Researcher: The target is a DUF4160 domain-containing protein from the Bacteroidota/Chlorobiota group: MPTVFEILGYRFFFYSNESNEPIHVHVEKGDAEAKIWMNPILEQYAYGFKSRERKEIIKLAKENSDKIIKSWNEHFKK

The starting nanobody, numbered sequentially rather than by an antibody scheme, is: EVQLVESGGGLVQPGGSLRLSCAASGVTSDDNVMGWFRQAPGKGREFVATHSIRYGVGRTNYADSVKGRFTISRDNAGNSVYLQMNSLRAEDTAVYYCLFREFALSPTEFGYLYWGQGTQVTVSS

Predicted complex (target, then binder):
Amino acid sequence: MPTVFEILGYRFFFYSNESNEPIHVHVEKGDAEAKIWMNPILEQYAYGFKSRERKEIIKLAKENSDKIIKSWNEHFKK
Amino acid sequence: EVQLVESGGGLVQPGGSLRLSCAASGVTSDDNVMGWFRQAPGKGREFVATHSIRYGVGRTNYADSVKGRFTISRDNAGNSVYLQMNSLRAEDTAVYYCLFREFALSPTEFGYLYWGQGTQVTVSS
């Protein structure tokens, strides 16, 4: 589960077995998790996060989208 | 390698009950998340419920649409998860998928998200 970055306690990472899916990132904090599509940036699902945290995650994904996309391509050769 | 086998789906009338089971094999971590997602025809996969174990402490999360009707639980060994579905409605009709994931132990360690094959739940009069 390679970490792309960590900010404000949110860990943005990829699972190793999702390379055939559209570009996305997972986010965890404690036992909470979300899956965020990157093109367009859109929540697929989230559990354990509050509404404020879900909005914050989308904002952070947008602000760091170039880094996330670059890391995805480097990790999955896409 | 973790493998997930779901069971317990079927046809039921509105207001009825079903209990789904998911057995995990190949589990090597005591700390993990197991849960249920569902997918109705023509829709995306939707969160239903999770049961997490971390540092020996269990926690549950439910989608708002199922709170009070569905209950997630685990067996004592923690390798099987169950979804008790009560007061079923037509909108609960979907393929229900078991999920298994582990918490990160290392930022560089490869990890996997596992899904079962799905079990059909149909709520129809």

How does it sit?

Modeller: All the structures and binding changes here are computed, not measured. CDR3 supplies most contacts: its Arg101 forms salt bridges with target Glu28 and Glu33, and residues 107 to 113 follow the target's N-terminus and Tyr15 to Asn17. CDR2 meets target Gly30 and Asp31, while framework phenylalanines rest against target Tyr45 and Tyr47.

Researcher: What does R59Y/R101L/F110V do?

Modeller: Binder Arg59 grazes target Asp31. Arg101 adds hydrogen bonds with target Tyr15 and Tyr47 to its salt bridges, and Phe110 lies against target Pro2, Ser16 and His75. Predicted binding is about the same, so the starting design stays. The pose differs, however: Leu101 meets target Trp37 and Gln44, while Tyr59 and Val110 find no stable partner. This says little about the original pose's needs.

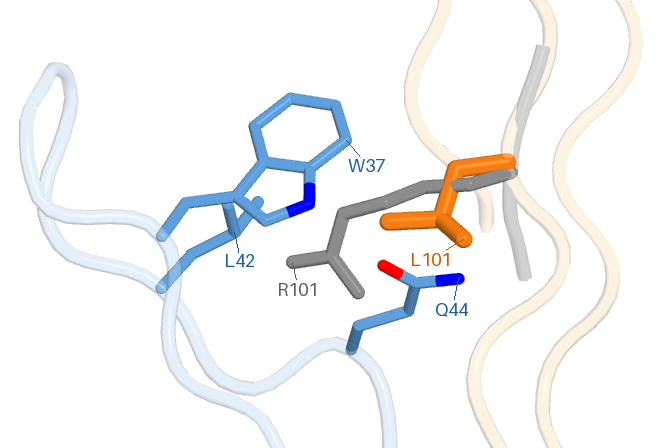
R101L near target Trp37, Leu42 and Gln44, with the old binder overlaid on the new pose, the old side chain gray, the new orange and target residues blue. The close-ups each come from a single predicted structure, whose polar contacts are dashed; a bond that most other predictions lack is treated as absent in the text.

Researcher: And E102D/F110I?

Modeller: Binder Glu102 brushes target Met1, and Phe110 has the contacts just described. Predicted binding is weaker. The variant cannot be placed reliably, so contacts offer no explanation.

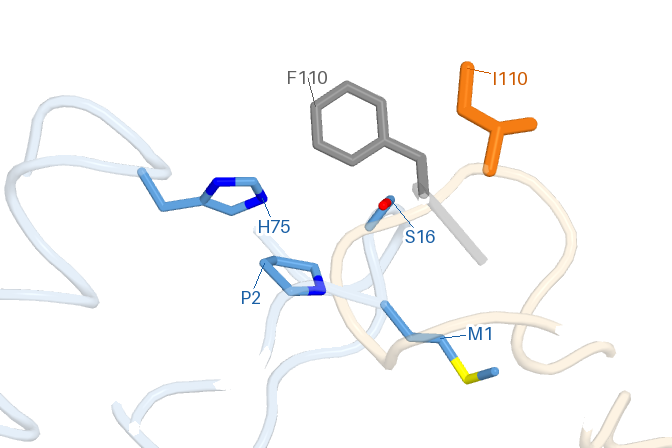
F110I overlaid on the earlier pose, near target Pro2, Ser16 and His75.

Researcher: What about L113I?

Modeller: Binder Leu113 rests on target Tyr15, and its backbone hydrogen-bonds to target Asn17. The mutation strengthens predicted binding, making this the best design so far. Ile113 keeps those contacts and adds target Glu18. Branching nearer the backbone may fit this surface better and favor an extended chain.

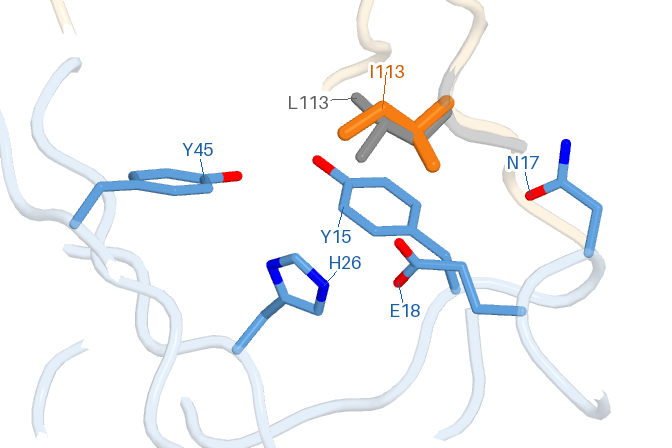
L113I beside target Tyr15, Asn17 and Glu18.

Researcher: With Ile113 carried forward, how does R101Y/E109S/Y112V fare?

Modeller: Besides Arg101's polar network, this involves binder Glu109, whose backbone pairs with target Met1, and Tyr112, which covers target Ser16 and Asn17. Predicted binding is much weaker, and no dependable pose emerges. Losing the salt bridges could contribute, but the mutations cannot be separated.

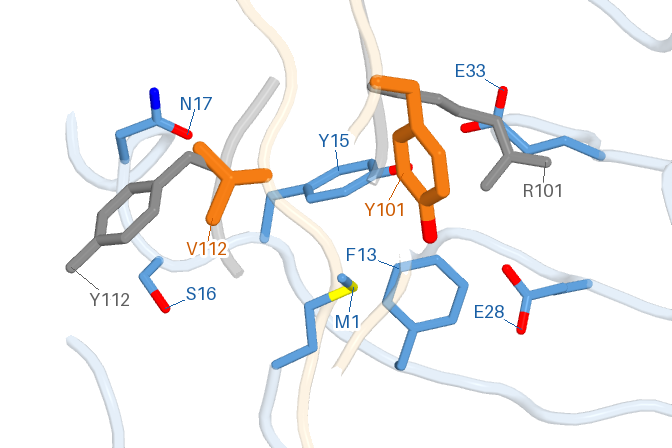
R101Y and Y112V overlaid on the earlier pose, near target Ser16, Asn17, Glu28 and Glu33.

Researcher: What about E102D alone?

Modeller: Binder Glu102 only skims target Met1, Tyr15 and Glu28. Predicted binding weakens sharply, leaving the pose uncertain. Such light contacts don't explain it. Aspartate keeps the charge but is shorter, so glutamate's reach may help shape CDR3.

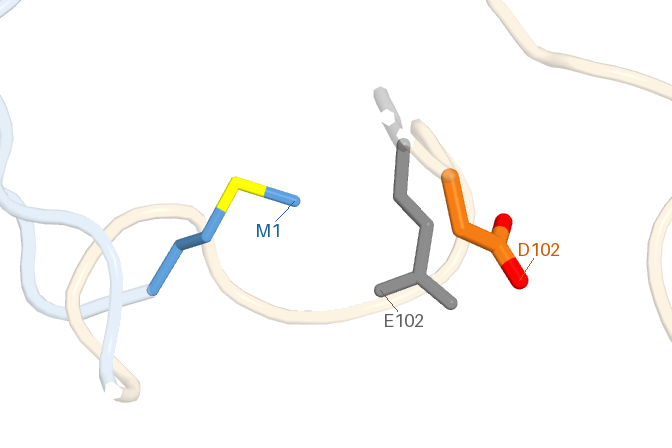
E102D overlaid on the earlier pose, near target Met1.

Researcher: What happens with E109V/G111W/I113R?

Modeller: The backbones of binder Glu109 and Gly111 pair with target Met1 and Ser16 respectively, and Ile113 touches target Tyr15, Asn17 and Glu18. The result is weaker predicted binding. Arg113 gains salt bridges to target Glu18 and Glu33, and Trp111 meets target Met1 and Arg11. But both backbone pairings disappear, as does Arg101's bond to target Tyr47. The new charge pairs apparently don't make up for these losses.

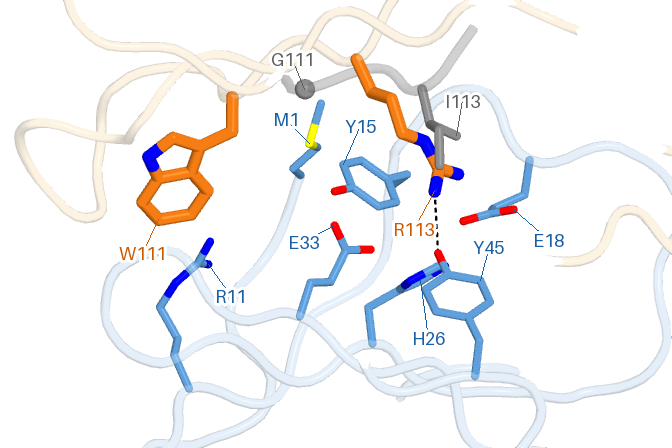
I113R and G111W among target Met1, Arg11, Glu18 and Glu33.

Researcher: And R101Y/G111S/I113F?

Modeller: Binder Arg101 holds the target's glutamates, Gly111 bonds to its Ser16, and Ile113 sits on its Tyr15. Predicted binding is far weaker, with no trustworthy placement. Tyrosine at 101 is again a suspect, though again not isolated.

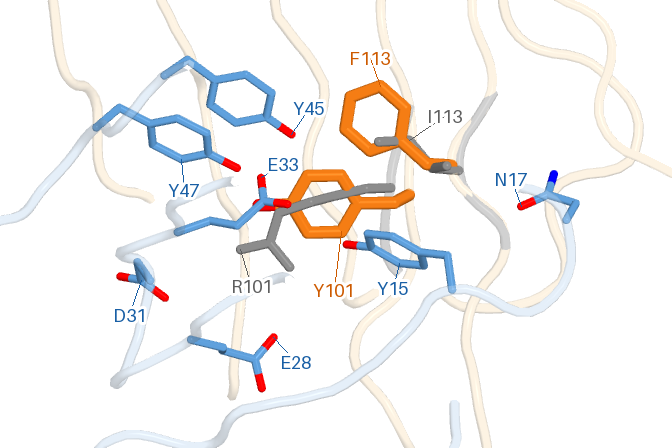
R101Y and I113F overlaid on the earlier pose, near target Tyr15, Glu28 and Glu33.

Researcher: What does Y112Q do?

Modeller: Binder Tyr112 lies across target Ser16 and Asn17. With glutamine, predicted binding is weaker. Gln112 hydrogen-bonds to Ser16 and still touches Asn17, but the pose shifts, breaking backbone bonds to target Met1 and Thr3 and Arg101's bond to target Tyr15. The broad ring probably steadies CDR3 better than a flexible amide.

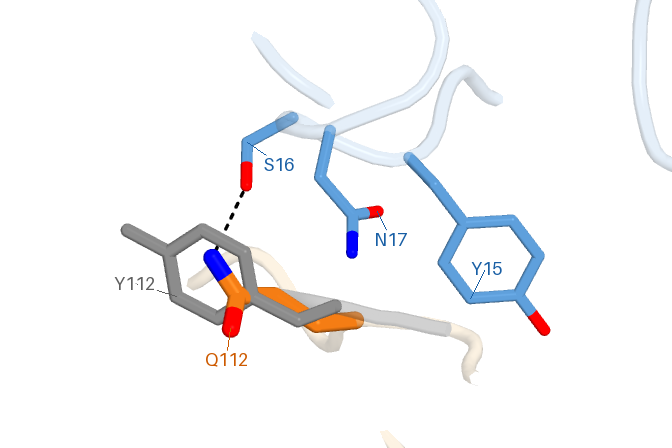
Y112Q beside target Tyr15, Ser16 and Asn17.

Researcher: How about T50V/P107R?

Modeller: Binder Thr50 contacts target Tyr47, and Pro107 pairs its backbone with target Thr3. Predicted binding becomes much stronger, and this is now the best design so far. Val50 stays on Tyr47, joined by binder Asn61, while Arg107 only grazes the target's N-terminus. Binder Glu102 gains a backbone bond to target Tyr15, and Phe103 settles against target Glu28. Trading a hydroxyl for a methyl may suit the tyrosine ring, and removing proline may let CDR3 resettle, but neither mutation is tested alone.

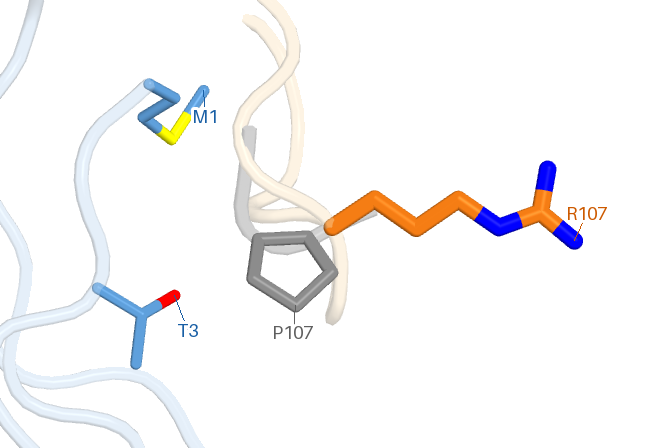
P107R near target Met1 and Thr3.

Researcher: On that design, what does A104V do?

Modeller: Binder Ala104 nestles against target Arg11, Phe13 and Glu28, bonding to Glu28 through its backbone. Valine makes predicted binding much weaker. It still touches Arg11 and Phe13, but both it and binder Phe103 lose Glu28. A branched side chain seems to push the loop off that residue.

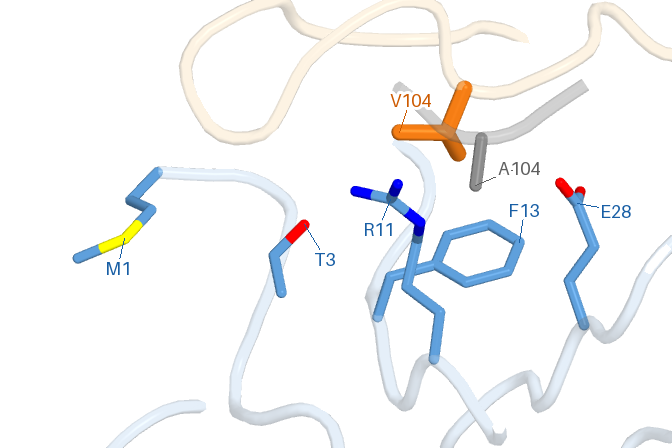
A104V beside target Arg11, Phe13 and Glu28.

Researcher: And D31N/L105F/G111F?

Modeller: The binder's own Asp31 has no lasting target contact. The backbones of its Leu105 and Gly111 bond to target Arg11 and Ser16 respectively. Predicted binding is stronger, so this becomes the best design so far. Phe111 keeps the Ser16 bonds and adds a ring against target Pro2, Phe13 and Tyr15. Phe105's backbone bonds to target Glu28, and Asn31 remains unengaged. Covering that hydrophobic patch plausibly helps, though the credit belongs to the set.

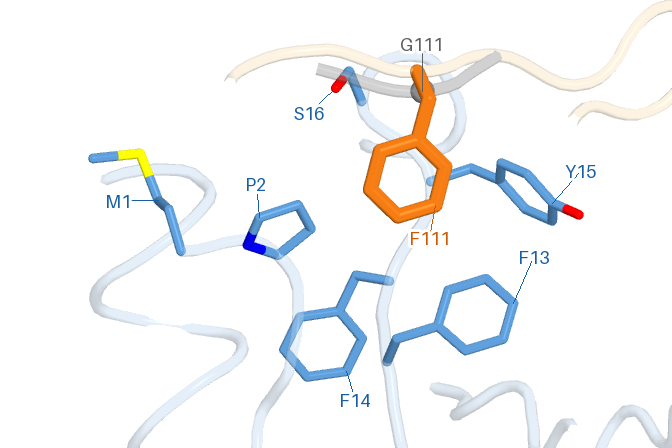
G111F among target Pro2, Phe13, Tyr15 and Ser16.

Researcher: Building on that, what about R59Y/E109D?

Modeller: Binder Arg59 now forms a salt bridge with target Asp31, while Glu109 just brushes target Pro2. Predicted binding is far weaker, and the pose is unresolved. Tyrosine cannot supply that charge pair, which may matter more here than in the starting design, but Asp109 could also contribute.

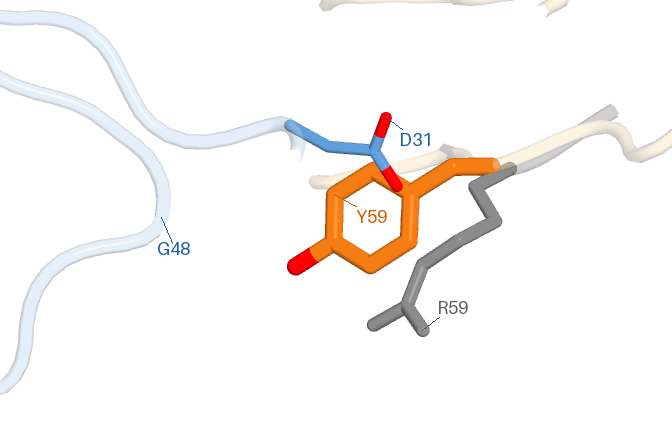
R59Y overlaid on the earlier pose, near target Asp31 and Gly48.

Researcher: And R59M/R101D/F110M?

Modeller: Both binder arginines pair with target acids, and Phe110 touches target Ser16. Here predicted binding weakens greatly, without a credible pose. In the earlier arrangement, Asp101 would face target Glu28 and Glu33, so repulsion is one likely factor.

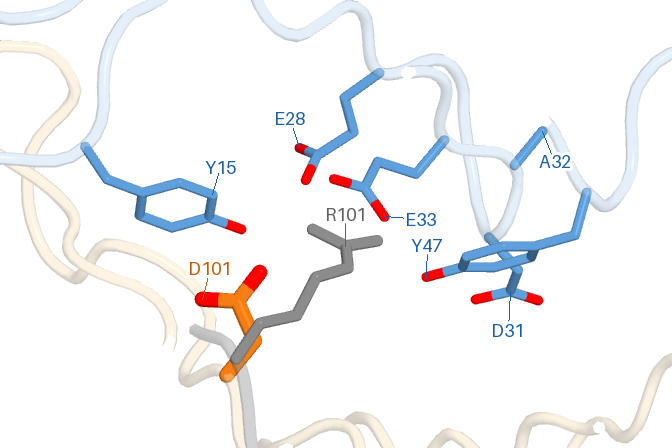
R101D overlaid on the earlier pose, near target Tyr15, Glu28 and Glu33.

Researcher: What does A104I do?

Modeller: Binder Ala104 still touches target Arg11 and Phe13 and bonds to target Glu28. Predicted binding comes out weaker. Ile104 also reaches target Pro2, but binder positions 103 to 105 all lose Glu28. This again suggests crowding, although size alone doesn't explain why valine cost more in the earlier design.

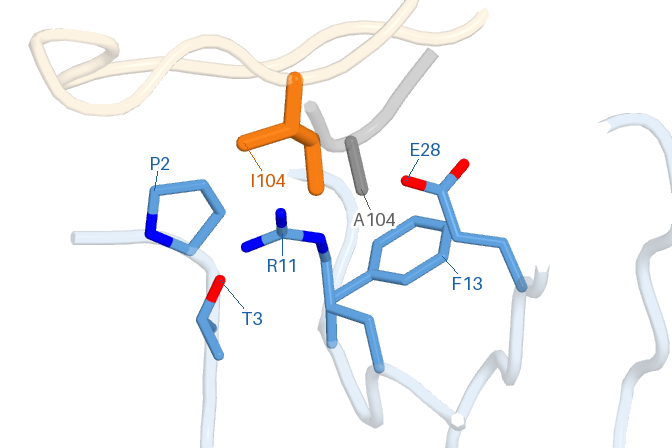
A104I near target Pro2, Arg11, Phe13 and Glu28.

Researcher: What about S52N/A104I/F111E?

Modeller: Binder Ser52 touches target Asp31, Ala104 sits by target Arg11, and Phe111 covers the hydrophobic patch. The combination has weaker predicted binding. Asn52 bonds to target Asp31's backbone and Glu111 pairs with target Arg11, but Ile104 disengages. Binder Arg101 loses its bond to target Tyr47 and nears the like-charged Arg11. Since A104I alone weakens the prediction, the other mutations' effects are unclear.

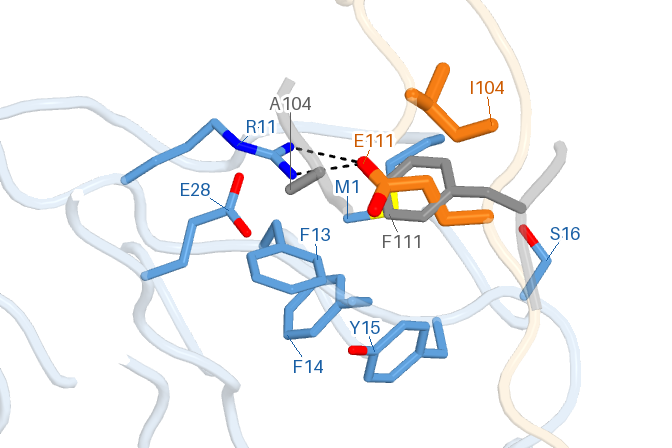
F111E and A104I near target Arg11, Phe13 and Tyr15.

Researcher: How does V50I/Y112T fare?

Modeller: Binder Val50 rests on target Tyr47, and Tyr112 on target Ser16 and Asn17. Predicted binding is much weaker. Ile50 keeps its partner and Thr112 hydrogen-bonds to Ser16, but binder Glu102 loses target Tyr15 and Phe103 moves from target Glu28 to Asp31. As with glutamine, a hydrogen bond seems a poor substitute for the ring, though Ile50 may share responsibility.

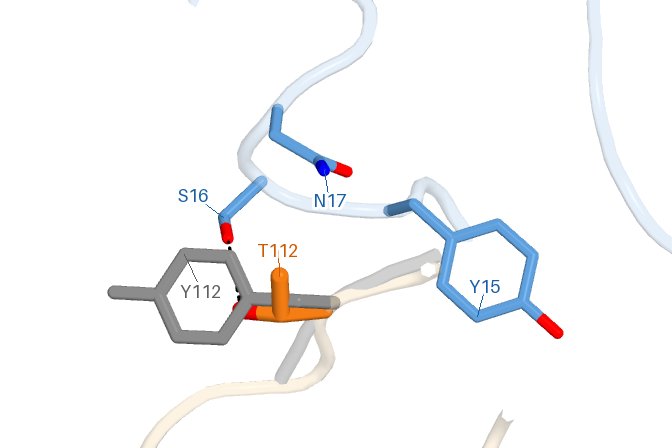
Y112T beside target Tyr15, Ser16 and Asn17.

Researcher: And F103W?

Modeller: Binder Phe103 leans on target Glu28. Tryptophan leaves predicted binding far weaker. It keeps Glu28 and adds target Asp31, so the contacts don't explain the drop. The larger ring may strain the loop.

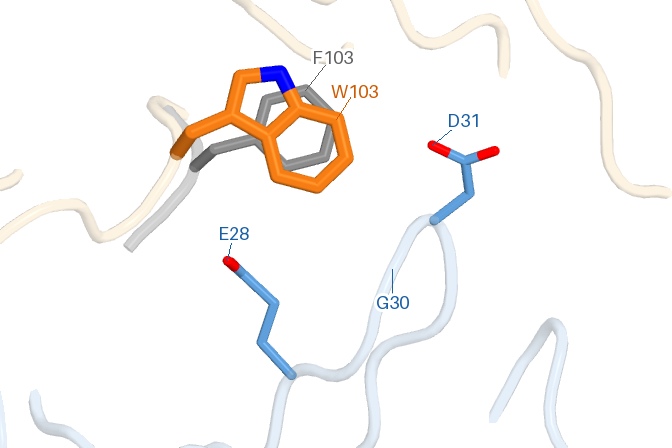
F103W near target Glu28, Gly30 and Asp31.

Researcher: Which design is best overall?

Modeller: The one carrying D31N/T50V/L105F/P107R/G111F/L113I, with a confidently modelled interface and much stronger predicted binding than the start: EVQLVESGGGLVQPGGSLRLSCAASGVTSDNNVMGWFRQAPGKGREFVAVHSIRYGVGRTNYADSVKGRFTISRDNAGNSVYLQMNSLRAEDTAVYYCLFREFAFSRTEFFYIYWGQGTQVTVSS

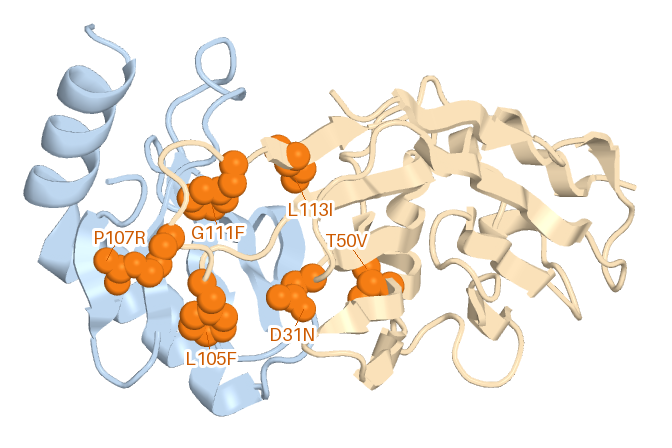
The final complex, with the target pale blue, the binder pale orange and mutated side chains as orange spheres.

Researcher: What does this target want from a binder?

Modeller: In this pose, the predictions favor positive charge facing its acids: binder Arg101 at target Glu28 and Glu33, and probably Arg59 at target Asp31. They favor hydrophobic cover for its tyrosines, from binder Phe37 on Tyr45, Phe47 and Val50 on Tyr47, and Ile113 on Tyr15. Binder Phe111 covers target Pro2 and Phe13 while keeping its backbone bonds to Ser16, though it and Val50 are supported only in combination with other mutations.

Single mutations argue for keeping binder Glu102, Phe103, a small Ala104 and an aromatic Tyr112. The predictions disfavor shortening 102, enlarging 103 or 104, and gaining a polar contact at the expense of CDR3's existing fit and backbone hydrogen bonds.